# Mutating a nanobody against elongation factor Ts

The target is bacterial elongation factor Ts.

Target sequence: MKLTEVLVENENAYVYNHPGNKVASVIYYEGGNEYIAKELALQVTAMSPTYLDFDSVPADYRDSLMVEFRKEMEGSNKPQNIIDQILEGKLRKALAELVLMEQEYIRDAAKKTKEIVPADMVVKGYTRISVR

Starting nanobody, numbered sequentially: DVQLVESGGGLVHPGGSLRLSCAASGRTFSIPLVGWFRQAPGKDREFVAAILWRVGNTYYADSVQGRFTISRDNDKNSVYLQMNSLKPEDTAVYYCAAAGRTGSDTDEEGFPYWGRGTQVTVSS

Co-folded model of the target and the binder:
């Protein structure tokens, strides 16, 4: 098992199975610790993110949201740089619930999920399963 | 890129058994979730079973729980669906599907990679 061993050696997977075996979440990660991986799995289970991080959000989806937000700003007499800042803020707020790393952390709403990830941890991805 | 090829479909009598295979190629060692879906004539495609490739955990739709068993063979890069106690209601085209590492639900949208399907017919 030579090729598979190279791909697996530094990567861990933490599985949270919800009672009843109808919902589960898996976190794929390097470094860090299992406690943080478990917390991330619980976050994914509870909050059903669509994207890992903001950079994972498709550009065409971001552009479509900006079209709608720009319509909301029609008629504003604010300077363009201020309008651009407002639009970026609207975009980030609208996407935050869909993005794991930008969601409010379920144990402490004062934190985003990314803030619980230690510097030595790389989250490689996640899978959420919901049978029903 | 991932390519999935199903095989093992056919005609079987009610109460019989059939084993479907799904051979994966490409970046198969990076796939976290492989599953089976089915589509009966005139119906929407529905989830059947899934296996977490790396860890081996399995999940089943209620309609097949206890009758179907999903399994994997890492050496052959293959996933199997053992179907026992088959009923006419199990008649469908069976599709193998694979999900990536981000956001997978059991609906079609969570699975970007699909095979071409294999027909299973349960009839007297």
């Amino acid at each position: 098992m030579k090729l598979t061993e190279v791909l697996v050696e530094n990567e861990n997977a933490y599985v949270y199975n919800h009672p009843g075996n109808k919902v589960a979440s898996v976190i794929y990660y390097e470094g860090g610790n299992e406690y943080i991986a478990k917390e991330l799995a619980l976050q994914v289970t509870a909050m059903s993110p669509t994207y890992l991080d903001f950079d994972s959000v498709p550009a065409d989806y971001r552009d479509s949201l900006m079209v709608e937000f720009r319509k909301e700003m029609e008629g504003s007499n604010k300077p363009q740089n201020i309008i651009d800042q407002i639009l970026e803020g609207k975009l980030r707020k609208a996407l935050a619930e869909l993005v794991l790393m930008e969601q409010e952390y379920i144990r402490d709403a004062a934190k985003k999920t990314k803030e619980i990830v230690p510097a030595d941890m790389v989250v490689k991805g996640y899978t959420r399963i919901s049978v029903r | 890129d991932v390519q999935l090829v199903e095989s093992g479909g056919g005609l079987v009598h009610p109460g019989g058994s059939l084993r479907l295979s799904c051979a994966a190629s490409g970046r198969t060692f990076s796939i976290p979730l492989v599953g089976w879906f089915r589509q009966a004539p005139g119906k929407d495609r529905e989830f059947v079973a899934a296996i977490l490739w790396r860890v081996g955990n399995t999940y089943y739709a209620d309609s097949v729980q206890g009758r179907f068993t999903i399994s994997r063979d890492n050496d052959k890069n293959s996933v199997y669906l053992q179907m026992n106690s088959l009923k006419p209601e199990d008649t469908a085209v069976y599709y193998c599907a694979a999900a990536g590492r981000t956001g997978s639900d059991t609906d079609e949208e969570g699975f970007p990679y699909w095979g071409r399907g294999t027909q299973v017919t349960v009839s007297s």

All structures and binding changes here are computer predictions, not laboratory measurements.

## CDR2 and CDR3 on the target's strands

Step 1 mutates the nanobody's Leu52 to Ile and Thr58 to Asp, and predicted affinity is essentially unchanged. Ile52 keeps leucine's packing against target Val26 and Ile129 and adds Val15. Position 58 bonds to target Asn21 through its backbone, which may explain why the swap is tolerated. The starting design remains the running best.

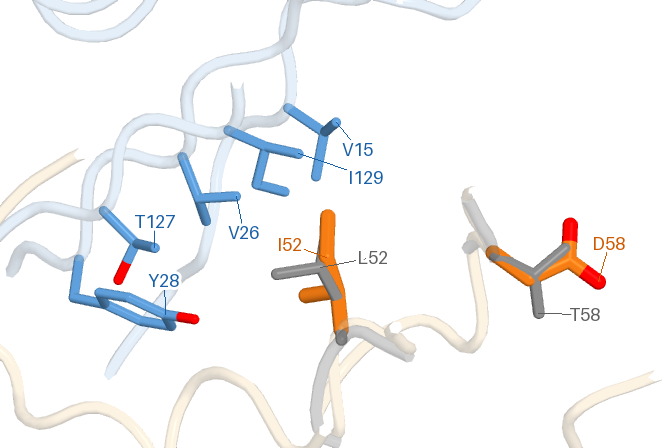
Leu52 to Ile and Thr58 to Asp, with old side chains gray, new ones orange, and target residues including Val15, Val26 and Ile129 blue. Here and below, any dashes link polar atoms that lie close in one sampled model; the description keeps to bonds found in a majority of the models.

Step 2, Leu52 to Gly, Arg101 to Leu and Ser104 to Lys, is predicted to weaken binding greatly. No reliable pose emerges. Glycine removes the side chain that covers target Val26 and Ile129, and leucine cannot keep Arg101's salt bridge to target Glu11, but the effects cannot be separated.

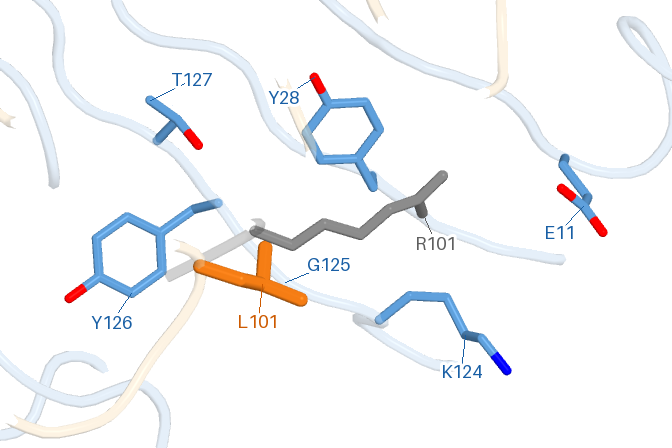
Arg101 to Leu, with target Glu11, Tyr28 and Tyr126.

In step 3, Arg101 to Trp with Ser104 to Gln is expected to reduce affinity. Tryptophan lies against target Tyr28 and Gly125 but lacks arginine's salt bridge and its backbone bond to target Tyr126. Position 104 stays peripheral. The pose shifts, perhaps to fit the bulky ring, and binder Arg54, Thr58 and Tyr60 lose hydrogen bonds.

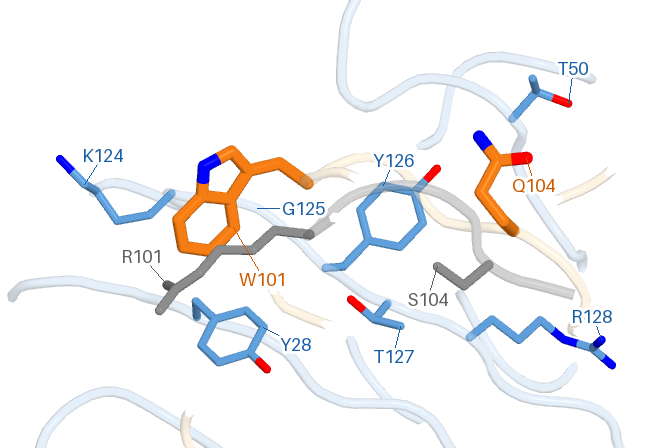
Arg101 to Trp and Ser104 to Gln, with target Tyr28, Gly125 and Arg128.

Step 4 combines Leu33 to Phe, Gly100 to Asn and Asp105 to Ser, and predicted affinity decreases. Phe33 meets target Thr127 and Ile129 as leucine does, and position 100 still only grazes target Thr127. Serine gives up Asp105's salt bridge to target Arg128, a plausible but unisolated cost.

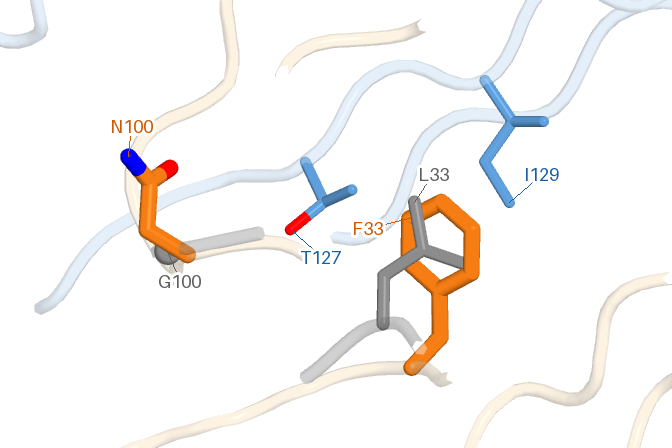
Leu33 to Phe and Gly100 to Asn, with target Thr127 and Ile129.

With Leu52 to Ala, Asn57 to Tyr and Tyr59 to Trp, step 5 is predicted to bind far more weakly. Its placement is uncertain. In the running best, Tyr59 hydrogen-bonds to target Asn17 and rests against Asn21, Ala24 and Ile129. Losing its hydroxyl while shortening binder Leu52 may undo this patch.

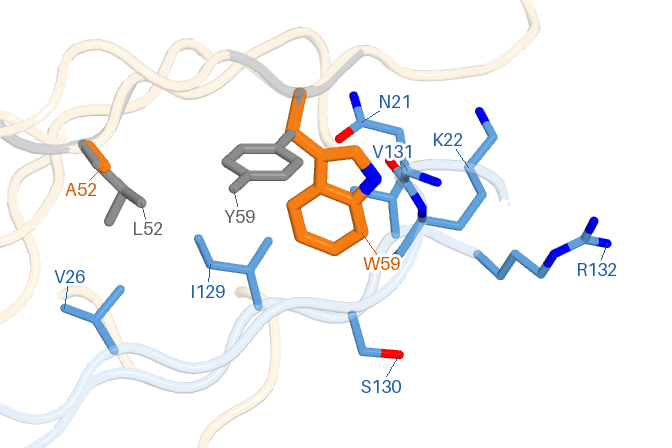
Tyr59 to Trp and Leu52 to Ala, laid onto the earlier pose, with target Asn21, Val26 and Ile129.

Step 6 makes Leu52 to Ser, Arg54 to Lys and Tyr59 to Arg, and predicted affinity decreases sharply. Again there is no dependable pose. Serine and arginine probably suit the nonpolar surface around target Ile129 poorly, and lysine may not reproduce Arg54's bonds to both the side chain and backbone of target Glu11.

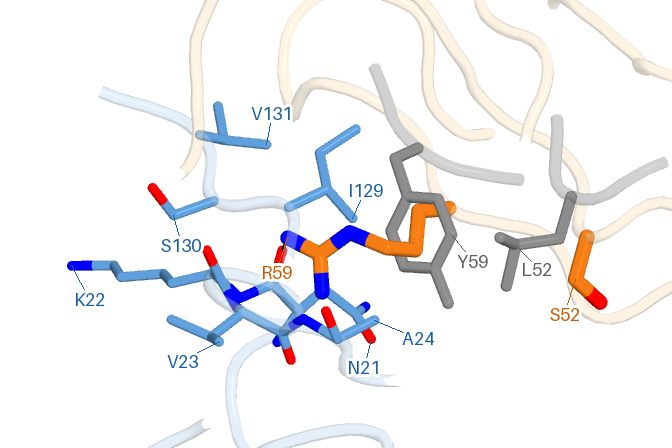
Tyr59 to Arg and Leu52 to Ser, with target Asn21, Ala24 and Ile129.

Step 7, Arg101 to Ile with Thr106 to Asp, is expected to reduce affinity greatly. The new contacts cannot be assigned. Thr106 normally bonds to the backbone of target Ser130 and sits against Val131, where a carboxylate could be costly to bury. Isoleucine also forfeits Arg101's salt bridge.

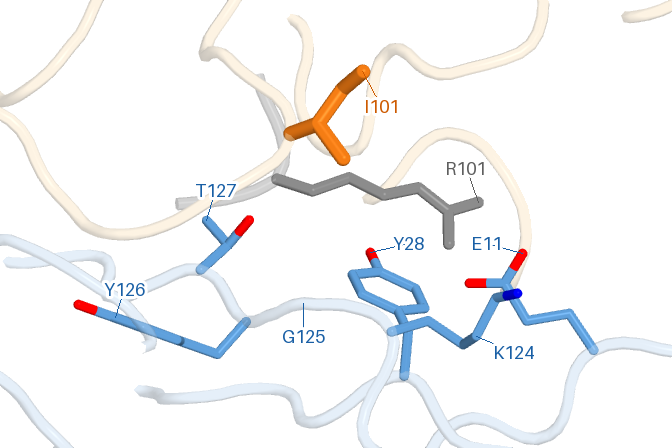
Arg101 to Ile, with target Glu11, Tyr28 and Tyr126.

## CDR1 and the middle of CDR3

Step 8, Pro32 to Ala with Ser104 to Ala, is predicted to strengthen binding. Ala32 touches target Tyr28 more lightly than proline does. Ser104 skims target Thr127 and Arg128, while alanine skims target Pro49, Thr50 and Arg128. These faint contacts do not explain the gain. Both mutations enter the running best.

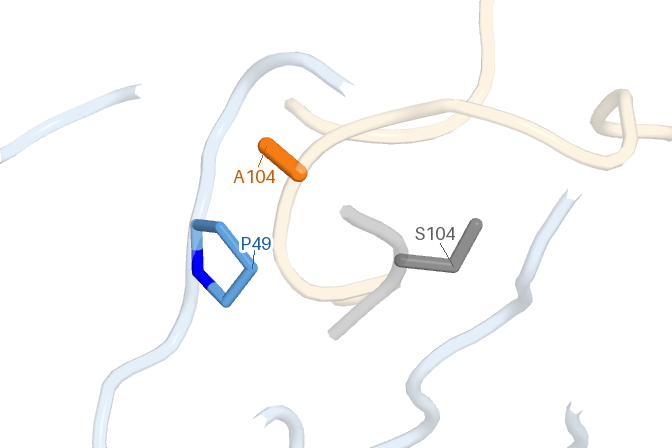
Ser104 to Ala near target Pro49, with the old binder laid onto the new pose.

In step 9, Phe29 to Ser and Thr102 to Pro, predicted affinity decreases. Position 29 contributes little contact either way. Thr102 packs against target Leu52 and Tyr126 and pairs with the latter's backbone, whereas proline here only brushes target Tyr126. That lost grip may account for the decline.

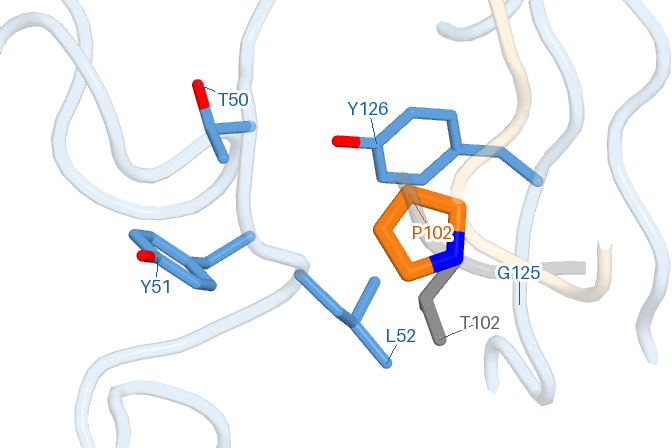
Thr102 to Pro, with target Leu52 and Tyr126.

## Around target Ile129 and Tyr126

Step 10, Thr58 to Leu with Tyr59 to Trp, is predicted to bind much more weakly. Tryptophan settles on target Val15, Ala24 and Val26, giving up tyrosine's bond to target Asn17 and its packing on Ile129. Binder Leu58 loses the backbone bond to target Asn21, the pose moves, and binder Arg54 loses its salt bridge. A larger ring seems a poor substitute for tyrosine's fit.

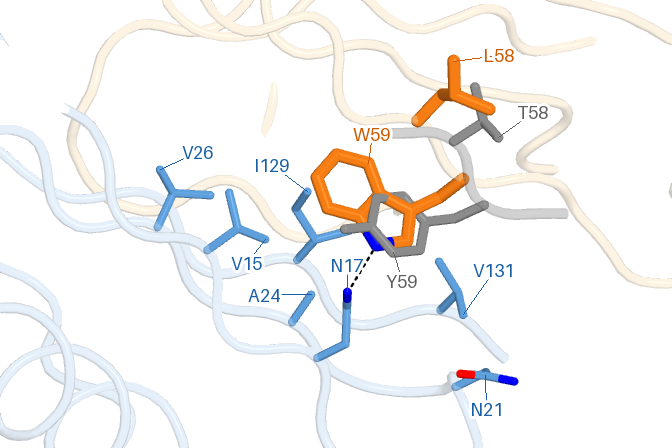
Tyr59 to Trp and Thr58 to Leu, with target Asn17, Asn21 and Ala24.

Step 11 brings Val55 to Leu, Arg101 to Leu and Thr106 to Val, and is expected to reduce affinity. Leu55 trades target Val15 for Ala13 and Tyr28. Binder Leu101 keeps arginine's contacts except the salt bridge, and Val106 packs along target Ile129 to Val131, where threonine now sits loosely. Binder Thr58 and Tyr59 lose contact with target Asn21, so loosening of CDR2 may outweigh the added packing.

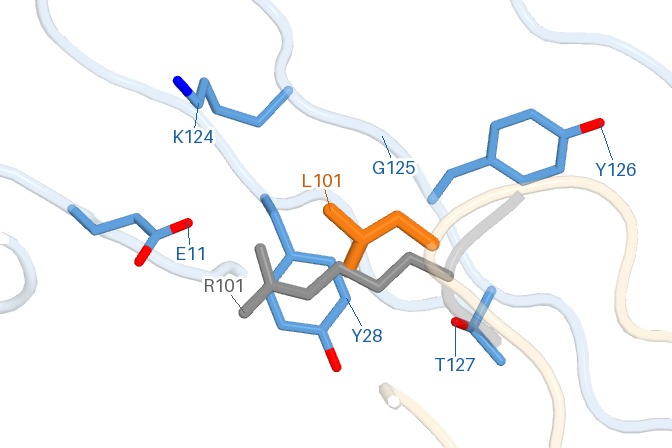
Arg101 to Leu, with target Glu11, Tyr28 and Tyr126.

For step 12, Ala32 to Tyr, Tyr59 to Asp and Thr106 to Tyr, predicted affinity decreases steeply. No trustworthy pose results. Aspartate replaces the ring on target Ala24 and Ile129 with a short, charged group, and the new tyrosines may crowd sites that previously make only light contact.

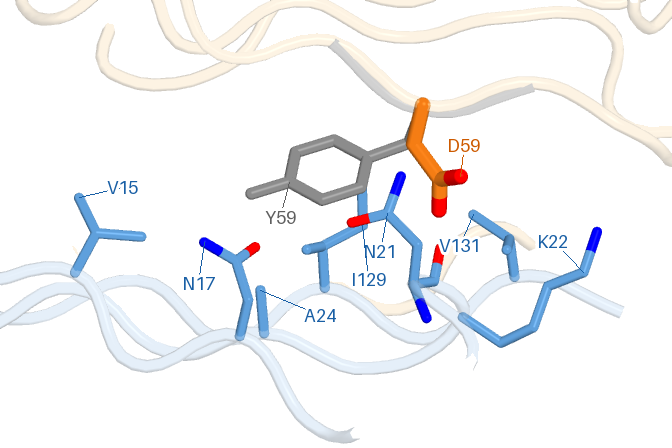
Tyr59 to Asp, laid onto the earlier pose, with target Asn17, Ala24 and Ile129.

Step 13, Ala50 to Trp, Arg101 to Leu and Gly103 to Asp, is predicted to weaken binding severely. The binding mode is unresolved. Gly103 bonds through its backbone to target Tyr126 and may leave no room for a side chain. Ala50 has no lasting target contact, so tryptophan there could disturb the nanobody's own packing.

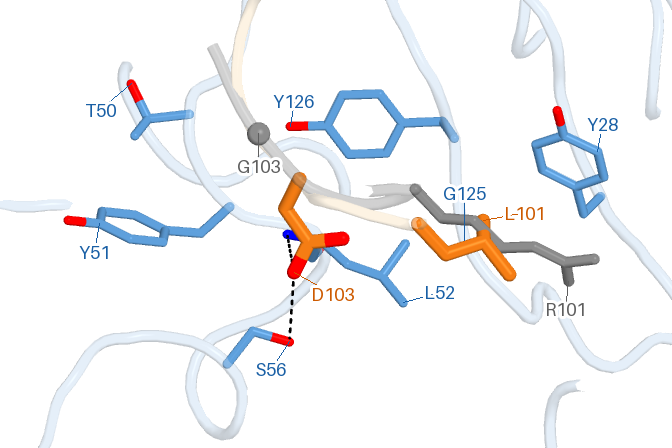
Arg101 to Leu and Gly103 to Asp, with target Tyr28, Leu52 and Tyr126.

## The CDR3 backbone

Step 14 pairs Thr102 to Pro with Thr106 to Val and is predicted to bind more weakly. Valine gains packing on target Ile129, but proline again loses threonine's hold on target Leu52 and Tyr126. Binder Thr58 and Tyr60 also lose their backbone bonds to target Asn21 and Lys22.

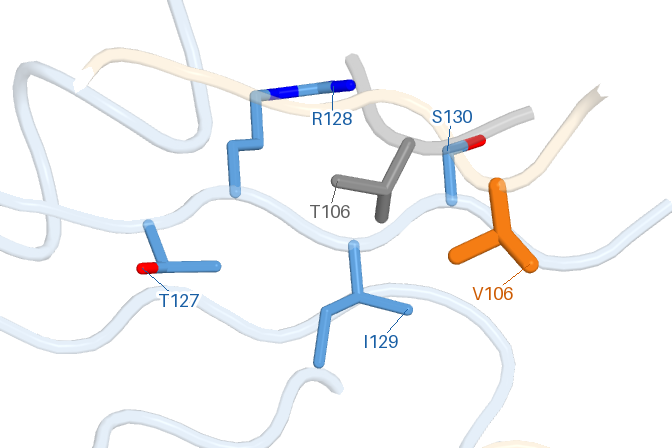
Thr106 to Val, with target Arg128, Ile129 and Ser130.

Step 15 combines Arg101 to Leu, Thr102 to Pro and Glu109 to Lys, and is expected to enhance affinity. Leu101 gives up the salt bridge and lies on target Tyr28 and Gly125. Pro102 now retains the packing on target Leu52 and the backbone bond to Tyr126, and binder Ala104 adds its own backbone bond to that tyrosine. Position 109 has no stable target contact before or after.

Leu101 and Pro102 each appear earlier in variants with lower predicted affinity. Together they may seat the loop better along the target strand, though the charge reversal at 109 could also contribute. All three join the running best.

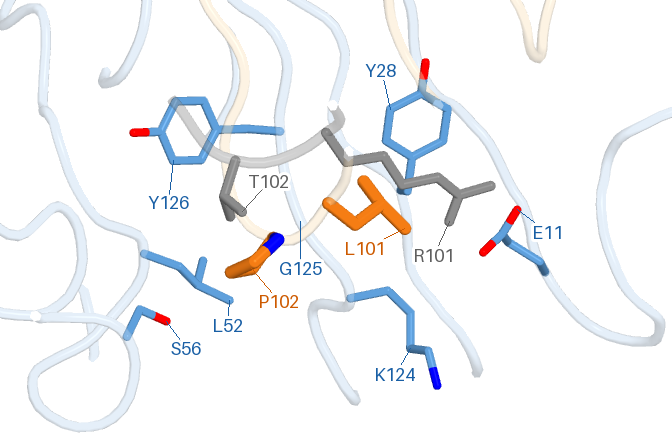
Arg101 to Leu and Thr102 to Pro, with target Tyr28, Leu52, Gly125 and Tyr126.

Step 16, Pro102 to Gly, Ala104 to Ser and Lys109 to Asp, is predicted to weaken binding. Glycine keeps the backbone bond but no longer reaches target Leu52. Serine loses alanine's backbone bonds to target Tyr126 and Arg128 and its packing on Thr127. Position 109 remains unengaged, while binder Thr58, Tyr60 and Asp62 lose backbone bonds. A more flexible loop may pair less well with the strand, and the mutations are dropped.

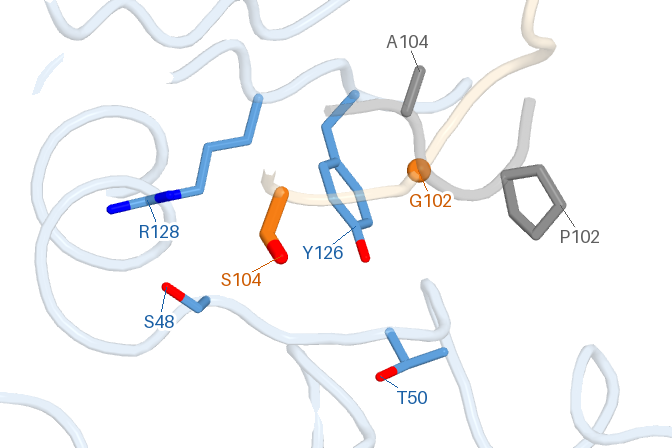
Ala104 to Ser and Pro102 to Gly near target Tyr126 and Arg128, with the old binder laid onto the new pose.

## The whole interface

The best design comes from step 15 and is predicted to bind far more tightly than the start. It carries Pro32 to Ala, Arg101 to Leu, Thr102 to Pro, Ser104 to Ala and Glu109 to Lys.

Final sequence: DVQLVESGGGLVHPGGSLRLSCAASGRTFSIALVGWFRQAPGKDREFVAAILWRVGNTYYADSVQGRFTISRDNDKNSVYLQMNSLKPEDTAVYYCAAAGLPGADTDEKGFPYWGRGTQVTVSS

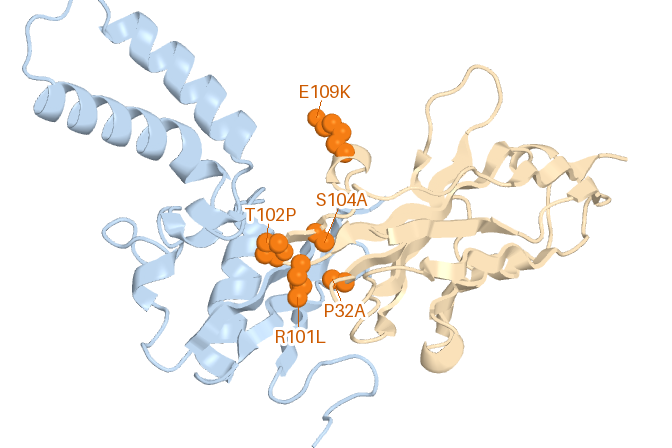
The final complex, with the target pale blue, the binder pale orange and the mutated side chains as orange spheres.

The predictions favor a CDR3 whose backbone pairs with target Tyr126 and Arg128, here through binder Pro102, Ala104 and Thr106. Nonpolar Leu101, Pro102 and Ala104 suit this surface as a set, accompanied by Ala32 and Lys109, and in that setting the salt bridge from position 101 is dispensable.

In CDR2 they favor leucine or isoleucine at 52, over target Val26 and Ile129, and tyrosine at 59, combining ring packing with a hydrogen bond to target Asn17. Binder Arg54 and Asp62 add salt bridges to target Glu11 and Lys22, while the backbones of binder 58 and 60 hold the target's Asn21–Lys22 loop.

They disfavor variants with small residues at 52, Trp, Arg or Asp at 59, Trp or Ile at 101, Asp at 103, or Asp or Tyr at 106. Every step changes several residues, so these preferences are inferred from combinations.